The site on Escherichia coli universal stress protein F posed a mixed chemical problem. A binder had to satisfy the backbone hydrogen bonds of a strand edge, cover the hydrophobic side chains along it, and accommodate charged residues on the flanking helices. The structures and binding effects described here, however plausible, were computed rather than measured.

The target sequence was MNRTILVPIDISDSELTQRVISHVEEEAKIDDAEVHFLTVIPSLPYYASLGLAYSAELPAMDDLKAEAKSQLEEIIKKFKLPTDRVHVHVEEGSPKDRILELAKKIPAHMIIIASHRPDITTYLLGSNAAAVVRHAECSVLVVR

The starting minibinder, 68 residues long, was SPPARLSVPGVDIEGPFLPPPGPDDEDSEAEVRHYRARFPDGTYLFVLESEDEAEIEARLRYKLERAQ

The two are predicted to dock like this:
């Protein structure tokens, strides 16, 4: 079975995304790997905390996921990868939890994640990257 | 066989160690020791101590050549 790479994408942060493109492309060439892109969007309680407390006016989660998927598909076009090896995932909730869950399910041989905090003790990573490094059952490439 | 160590000239390898908890992960214990490889471009690769060392070394050499 070919290697499987999990690439979490924050669709709201194009700078982080730009940092991973070449690394994902390079790692995917090694064994003609399958590449799984994942974006995680906030759950409905998060939207309520932004002042949308009247639930009749909250967007439907299916619509939020569809919009996130569309944005992720546009981002994926920046990666020079064979289209038949690209897989797209949209989840809701905690990014670290959804990343770790998907890594077990596919299963991932490697996770490639970007971090704004390049000095690598786990305290200097963003909280999602630190949790992923600590708990993943596969290799983790942290790009700065 | 030689002592278990990962060594690739040009890659700064530390470990094995148990990764410390992050800010949101304070009370969980890490179960598996990792090696941490730092490349000249500042990228880090964390690998499980249990992974095949020859495969890891090949990945590190490949990545080092492309990080220049």
């Amino acid at each position: 079975m070919n290697r499987t790479i999990l690439v979490p994408i924050d669709i709201s942060d194009s700078e982080l995304t730009q940092r991973v493109i070449s690394h994902v492309e390079e790692e995917a060439k090694i064994d003609d790997a399958e590449v799984h892109f994942l974006t995680v969007i906030p759950s409905l309680p998060y939207y309520a905390s932004l002042g949308l407390a009247y639930s009749a006016e909250l967007p439907a989660m299916d619509d939020l996921k569809a919009e996130a998927k569309s944005q992720l598909e546009e981002i994926i076009k920046k990666f020079k990868l064979p289209t038949d090896r690209v897989h797209v995932h949209v989840e809701e909730g905690s990014p670290k939890d959804r990343i770790l869950e998907l890594a077990k399910k596919i299963p991932a041989h490697m996770i490639i994640i970007a971090s704004h905090r390049p000095d690598i003790t786990t305290y200097l990573l963003g909280s999602n990257a630190a949790a992923v490094v600590r708990h993943a059952e596969c290799s983790v490439l942290v790009v700065r | 066989s030689p002592p278990a160590r990962l060594s690739v000239p040009g890659v700064d390898i530390e470990g094995p160690f148990l990764p410390p908890p992050g800010p949101d992960d304070e009370d969980s214990e890490a179960e598996v020791r990792h090696y941490r490889a730092r490349f000249p471009d500042g990228t880090y690769l964390f690998v499980l101590e249990s992974e095949d060392e020859a495969e890891i070394e090949a990945r590190l050499r490949y990545k080092l050549e492309r990080a220049q």

The binder's third strand paired with the target's Val140 and Val142, a long loop lay against the target's Arg134, and its helix faced the target's Glu26 and Ile30. Each trial altered the best design so far, called the parent sequence. Throughout, mutated residues belong to the binder and the partners they touched to the target.

Trial 1 put isoleucine in place of Leu6, aspartate in place of Ser28 and tyrosine in place of Phe46. Leu6 had no steady partner, Ser28 hydrogen-bonded to Arg134, and Phe46 covered Val133 and Val142. This binder was predicted to engage the target about as tightly as the parent sequence, which was retained. Tyr46 kept the packing, and Asp28 gained a salt bridge to Arg134 while the binder's Asp25 lost one, perhaps an even exchange.

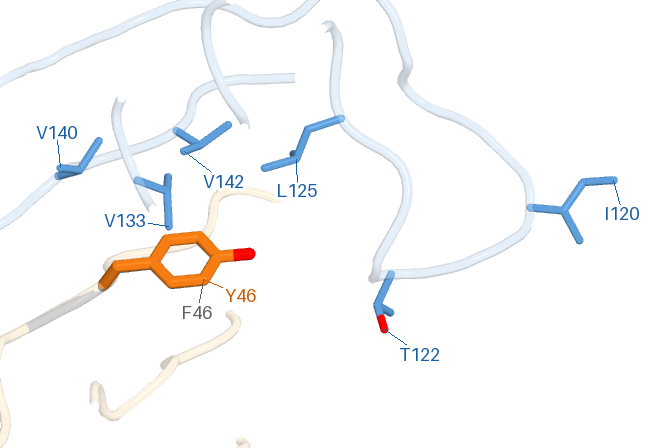
Tyrosine (orange) in place of Phe46 (gray), with target residues including Val133 and Val142 in blue. In every panel, a dashed line is a polar contact in that particular model; the text follows the consensus of the predictions, so the two can differ.

Trial 2 put proline in place of Ala30, glutamine in place of His34 and leucine in place of Lys63. Ala30 touched Arg134, His34 bonded to the Val133 backbone, and Lys63, on the helix, contacted His23, Glu26 and Leu141. Relative to the parent sequence, this was a slightly better predicted binder, and it was carried forward. Pro30 and Gln34 kept the same partners, while Leu63 only grazed Glu27 and Leu141. The contacts did not explain the gain, though proline may have stiffened the loop.

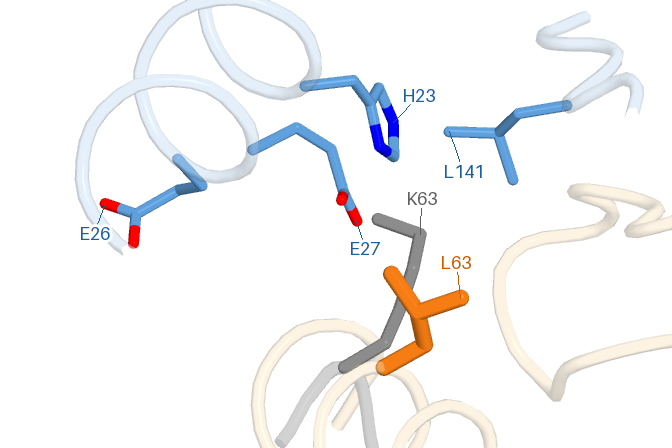
Leucine in place of Lys63, near the target's His23, Glu26, Glu27 and Leu141.

Trial 3 put serine in place of Pro23, histidine in place of Asp41 and isoleucine in place of Leu45. The originals lay against Ser127, His23 (lightly) and Leu141, respectively. With these mutations, predicted binding fell steeply. No reliable pose emerged, so the cause remained unclear.

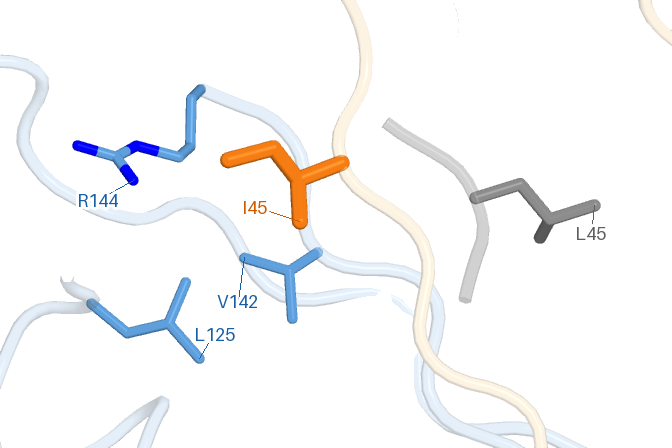
Isoleucine in place of Leu45, with the old binder overlaid on the new pose and the target's Leu125, Val142 and Arg144.

Trial 4 tested serine in place of Asp25, asparagine in place of Asp41, tyrosine in place of Leu45 and glutamine in place of Arg66. Asp25 and Arg66 formed salt bridges with Arg134 and Glu27, Asp41 brushed His23, and Leu45 covered Leu141. In the model, the design appeared far worse at binding. Its placement was uncertain, but removing two charge pairs or crowding the strand could have been responsible.

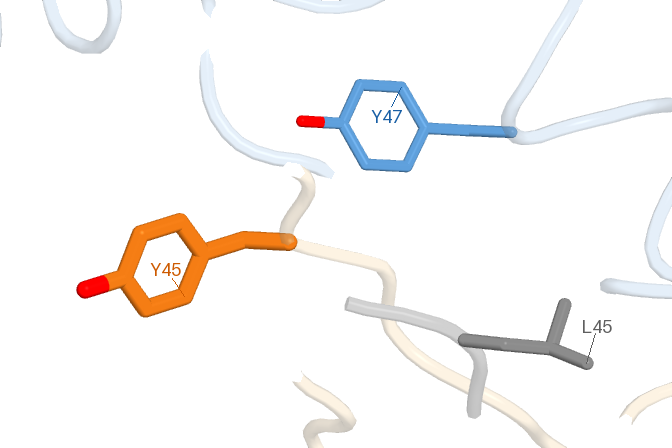
Tyrosine in place of Leu45, with the old binder overlaid on the new pose and the target's Tyr47.

Trial 5 put valine in place of Pro19, alanine in place of Pro30, tyrosine in place of Leu63 and glutamine in place of Arg66. Both prolines rested on Arg134, Leu63 grazed Glu27 and Leu141, and Arg66 contacted Glu26 and Glu27. This binder was predicted to engage far less tightly than the parent sequence. No dependable pose was found; losing two prolines may have loosened the loop.

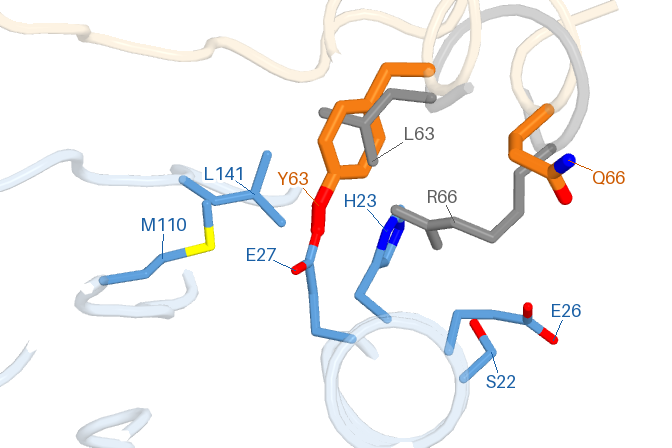
Tyrosine in place of Leu63 and glutamine in place of Arg66, with the target's His23, Glu26 and Glu27.

Trial 6 put valine in place of Ile13, aspartate in place of Ser28 and arginine in place of Tyr62. Ile13 lacked a steady partner, Ser28 bonded to Arg134, and Tyr62 contacted Glu26 and Ile30. The result was a better predicted binder and became the parent sequence. Val13 remained unengaged and Arg62 merely brushed Ile30, but Asp28 kept the backbone hydrogen bond while adding a salt bridge to Arg134 and a hydrogen bond to His135. That charge pairing plausibly helped, although the same mutation had brought no net gain in trial 1.

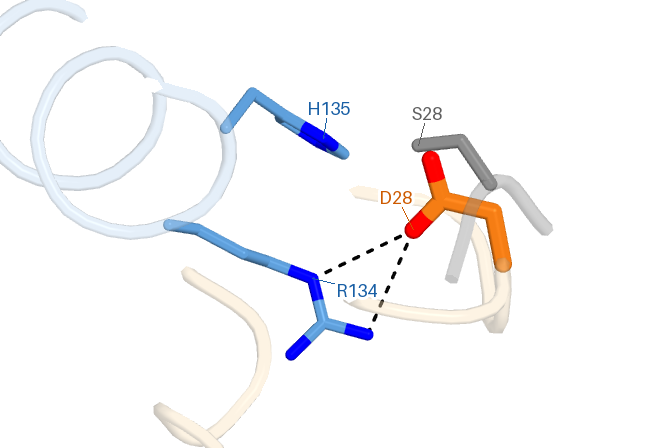
Aspartate in place of Ser28, beside the target's Arg134 and His135.

Trial 7 tested alanine in place of Pro30, isoleucine in place of Leu45, histidine in place of Arg59 and isoleucine in place of Leu63. The first three contacted Arg134, Leu141 and Ser139, respectively, and Leu63 grazed Glu27 and Leu141. With these mutations, computed binding fell sharply. Ile45 still touched Leu141, and His59 reached Glu27 and Met110, so the contacts offered no clear explanation.

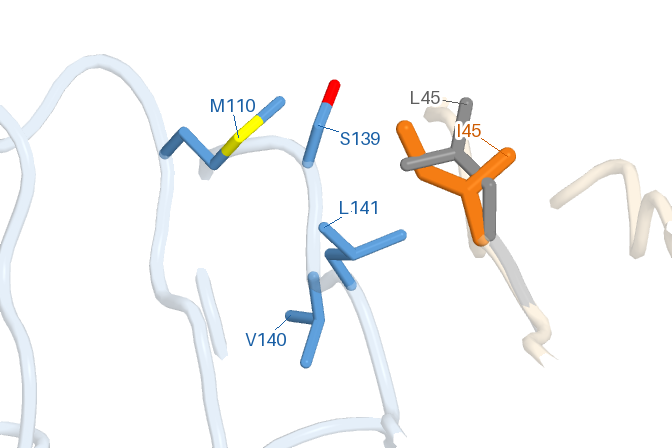
Isoleucine in place of Leu45, near the target's Met110, Ser139 and Leu141.

Trial 8 put alanine in place of Pro30, proline in place of Glu31 and isoleucine in place of Leu45. Pro30 touched Arg134 and Leu45 touched Leu141, while Glu31 had no steady partner. In the model, the design appeared worse at binding. Both contacts survived, and Pro31 brushed Arg134 and His135. Isoleucine branches closer to the backbone than leucine and possibly fitted less well, though it was never tested alone.

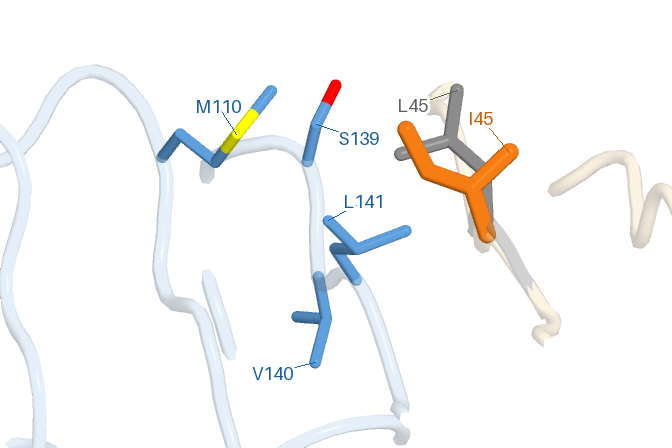
Isoleucine in place of Leu45, beside the target's Ser139, Val140 and Leu141.

Trial 9 put serine in place of Asp28, alanine in place of Pro30 and tyrosine in place of Leu63. Asp28 held Arg134 and His135, Pro30 touched Arg134, and Leu63 skimmed Glu27 and Leu141. This binder was expected to engage about as tightly as the parent sequence, which stayed. Ser28 and Ala30 scarcely reached Arg134, but Tyr63 hydrogen-bonded to Glu27 and lay against Met110 and Leu141, perhaps compensating.

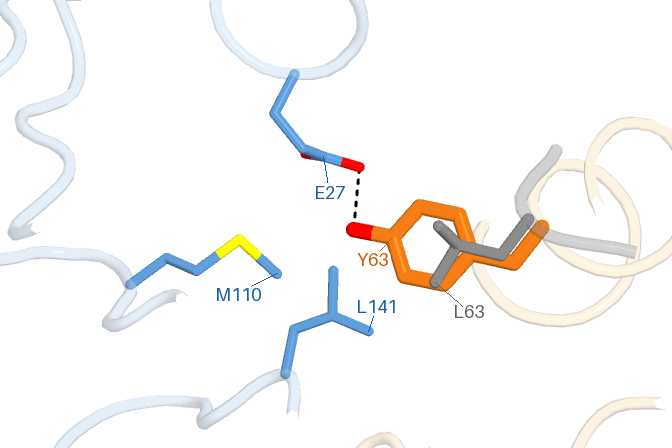
Tyrosine in place of Leu63, with the target's Glu27, Met110 and Leu141.

Trial 10 put valine in place of Pro19, leucine in place of Pro20 and aspartate in place of Leu48. Both prolines made backbone hydrogen bonds to Arg134, and Leu48, on the third strand, rested against Glu137. Relative to the parent sequence, this was a much poorer predicted binder. The pose shifted, with Val19 and Leu20 settling on His135 and Asp48 hardly touching Glu137. A more flexible loop and repulsion between the two acids were plausible causes.

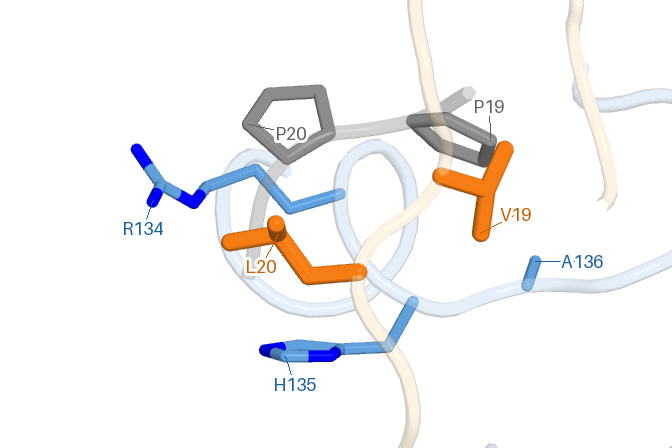
Valine in place of Pro19 and leucine in place of Pro20, with the old binder overlaid on the new pose near the target's Arg134 and His135.

Trial 11 tested serine in place of Asp28, phenylalanine in place of Gln34, aspartate in place of Leu48 and tyrosine in place of Arg62. Their main partners had been Arg134, Val133, Glu137 and, faintly, Ile30. With these mutations, predicted binding dropped greatly. No trustworthy pose resulted, but phenylalanine's inability to replace glutamine's hydrogen bond may have contributed, as may an acid beside Glu137.

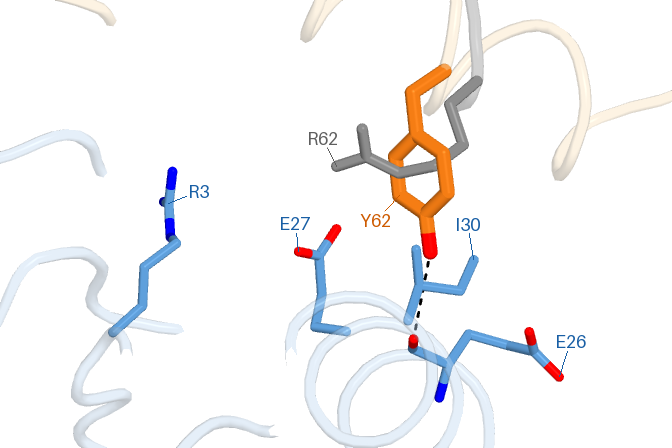
Tyrosine in place of Arg62, with the target's Arg3, Glu26, Glu27 and Ile30.

Trial 12 put glutamine in place of Pro19, lysine in place of Pro30, glutamate in place of Leu45 and serine in place of Phe46. The prolines touched Arg134, while the strand pair covered Leu141, Val133 and Val142. In the model, the design appeared much worse at binding. In a shifted pose, Lys30 lost contact, Glu45 lay against Leu141, and Ser46 bonded to Val140 without replacing the ring's packing. Preserving that backbone pairing probably could not offset the lost hydrophobic cover.

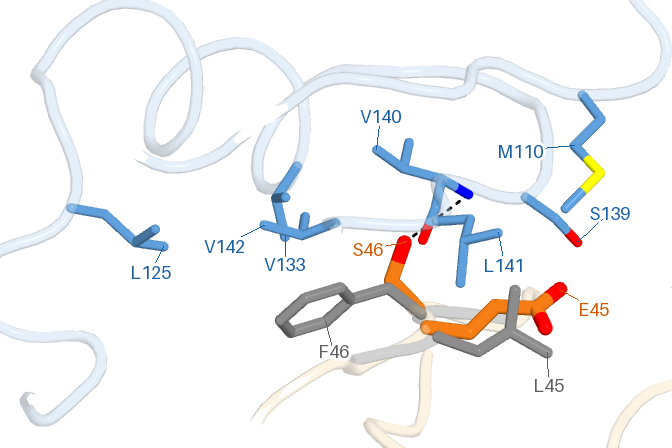
Glutamate in place of Leu45 and serine in place of Phe46, with the target's Val133, Val140, Leu141 and Val142.

Trial 13 put aspartate in place of Glu29, glutamine in place of Val32, glutamate in place of Tyr44 and histidine in place of Arg59. The first two lacked steady partners, Tyr44 touched Pro118 and paired with Val142, and Arg59 bonded to Ser139. This binder was predicted to engage more tightly than the parent sequence and replaced it. Glu44 kept the strand pairing and added a salt bridge to Arg144, while His59 met Glu27 and Met110. The binder's Arg38 also reached the backbone of Ile120 and Thr122. The new charge pair likely helped, though its effect was not isolated.

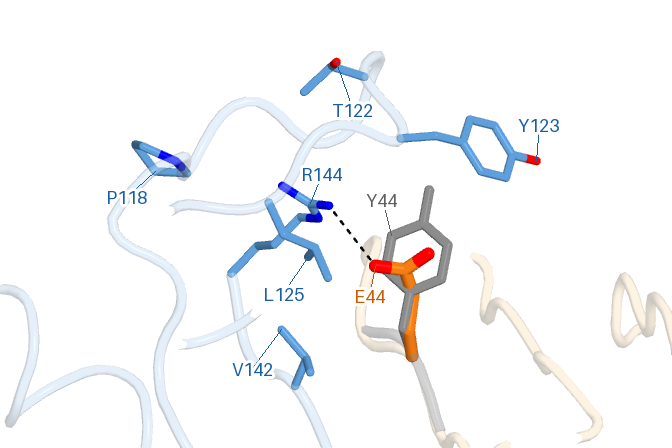
Glutamate in place of Tyr44, near the target's Pro118, Val142 and Arg144.

Trial 14 put proline in place of Glu26, glutamate in place of Arg33 and valine in place of Leu45. Of these binder residues, only Leu45 had a steady partner, Leu141. The mutations made a far poorer predicted binder. Val45 only skimmed the target strand, suggesting that it was too short, although the other two, still without partners, might have distorted the loop.

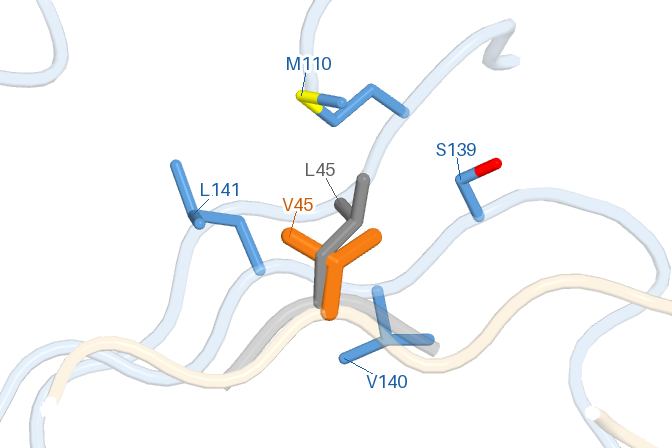
Valine in place of Leu45, near the target's Ser139, Val140 and Leu141.

Trial 15 tested tryptophan in place of Pro21, serine in place of Gln34 and tryptophan in place of Leu48. The originals contacted Arg134, Val133 and Glu137, respectively. With these mutations, modelled binding fell steeply. Both tryptophans found packing partners, but Ser34 lost the hydrogen bond, and the binder's Pro19 and Asp25 lost their bonds to Arg134. Serine was probably too short, and added bulk may have rearranged the loop.

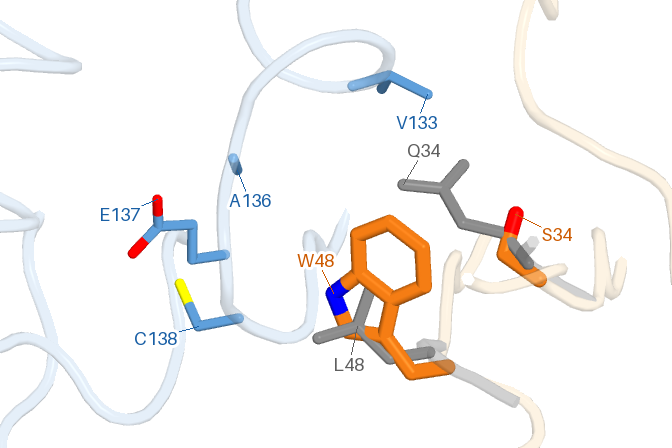
Serine in place of Gln34 and tryptophan in place of Leu48, with the target's Val133, Glu137 and Cys138.

Trial 16 put alanine in place of Glu31, tyrosine in place of Glu44 and valine in place of Leu45. Glu31 had no steady contact, Glu44 bridged to Arg144, and Leu45 covered Leu141. In the model, the design appeared far worse at binding. The pose moved, with Tyr44 against Ile120 and Val45 still on Leu141. The lost salt bridge and the shorter side chain at position 45 may both have mattered.

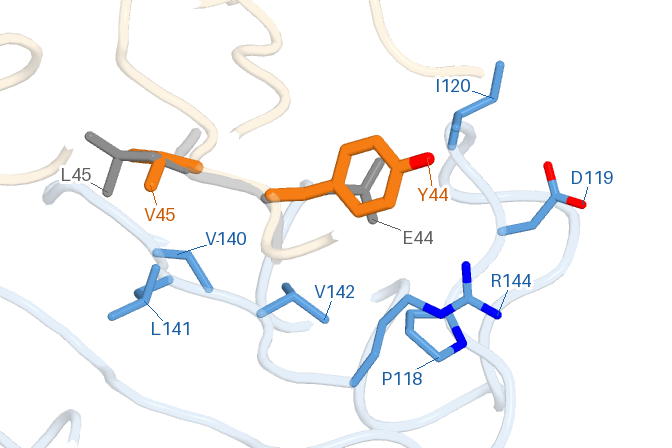
Tyrosine in place of Glu44 and valine in place of Leu45, with the target's Ile120, Leu141 and Arg144.

Trial 17 put tryptophan in place of Pro21, tyrosine in place of Asp24 and glutamine in place of Val47. The originals touched Arg134, Ser127 and, lightly, Ser139. This binder was predicted to engage less tightly than the parent sequence. Trp21 lay on Val133 and Arg134, but the pose shifted and several loop bonds to Arg134 disappeared, suggesting that the large rings displaced the loop.

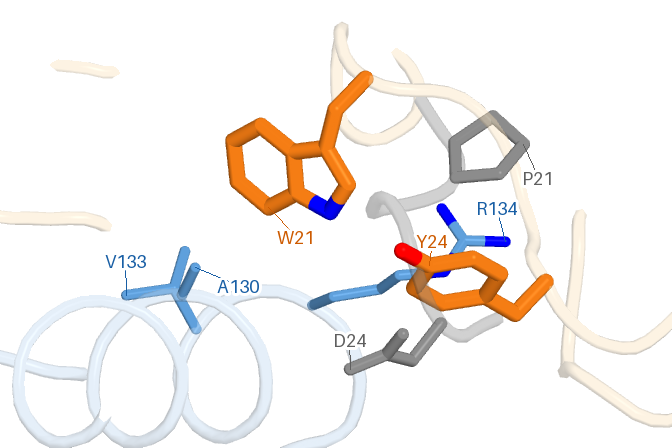
Tryptophan in place of Pro21 and tyrosine in place of Asp24, with the old binder overlaid on the new pose near the target's Val133 and Arg134.

Trial 18 put isoleucine in place of Asp25, serine in place of Leu45 and arginine in place of Leu48. Their partners had been Arg134, Leu141 and Glu137. Relative to the parent sequence, this was a much poorer predicted binder. In an altered pose, Ile25 had no steady contact, Ser45 bonded to Ser139, and Arg48 bonded to the target backbone from Arg134 to Ala136. These hydrogen bonds apparently did not repay the lost salt bridge and hydrophobic packing.

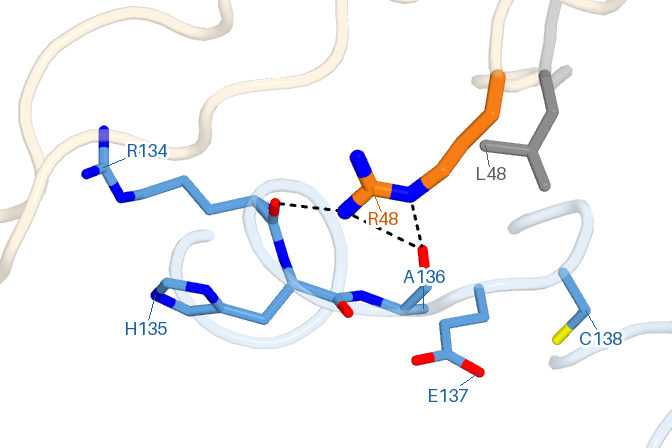
Arginine in place of Leu48, beside the target's Arg134 through Cys138.

The best design came from trial 13 and carried the mutations of trials 2, 6 and 13. It was predicted to bind far better than the starting design, with moderate confidence in the modelled interface.

Its sequence was SPPARLSVPGVDVEGPFLPPPGPDDEDDDPEQRQYRARFPDGTELFVLESEDEAEIEAHLRRLLERAQ

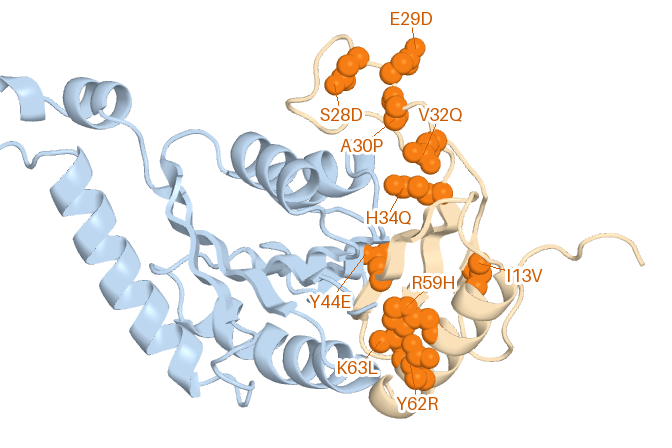
The final complex, with the target pale blue, the binder pale orange and side chains that differ from the start as orange spheres.

The predictions favored a binder strand paired with the target's Val140 and Val142. It carried glutamate at 44 for the target's Arg144, leucine at 45 over Leu141, an aromatic ring at 46 over Val133 and Val142, and leucine at 48 against Glu137. Around the target's Arg134, they favored a loop with prolines at 19 and 21 and aspartates at 25 and 28, with weaker support for proline at 30. Binder position 34 suited a hydrogen-bond donor long enough to reach the Val133 backbone, whereas helix positions 59, 62 and 63 accepted varied side chains.

Because mutations always came in groups, each preference remained an inference. The predictions most consistently disfavored designs that replaced the binder's Leu45, even with isoleucine or valine. They also argued against removing Pro19, placing an acid at 48, putting bulky rings at 21 or 24, and trading hydrophobic cover of the target strand for extra hydrogen bonds.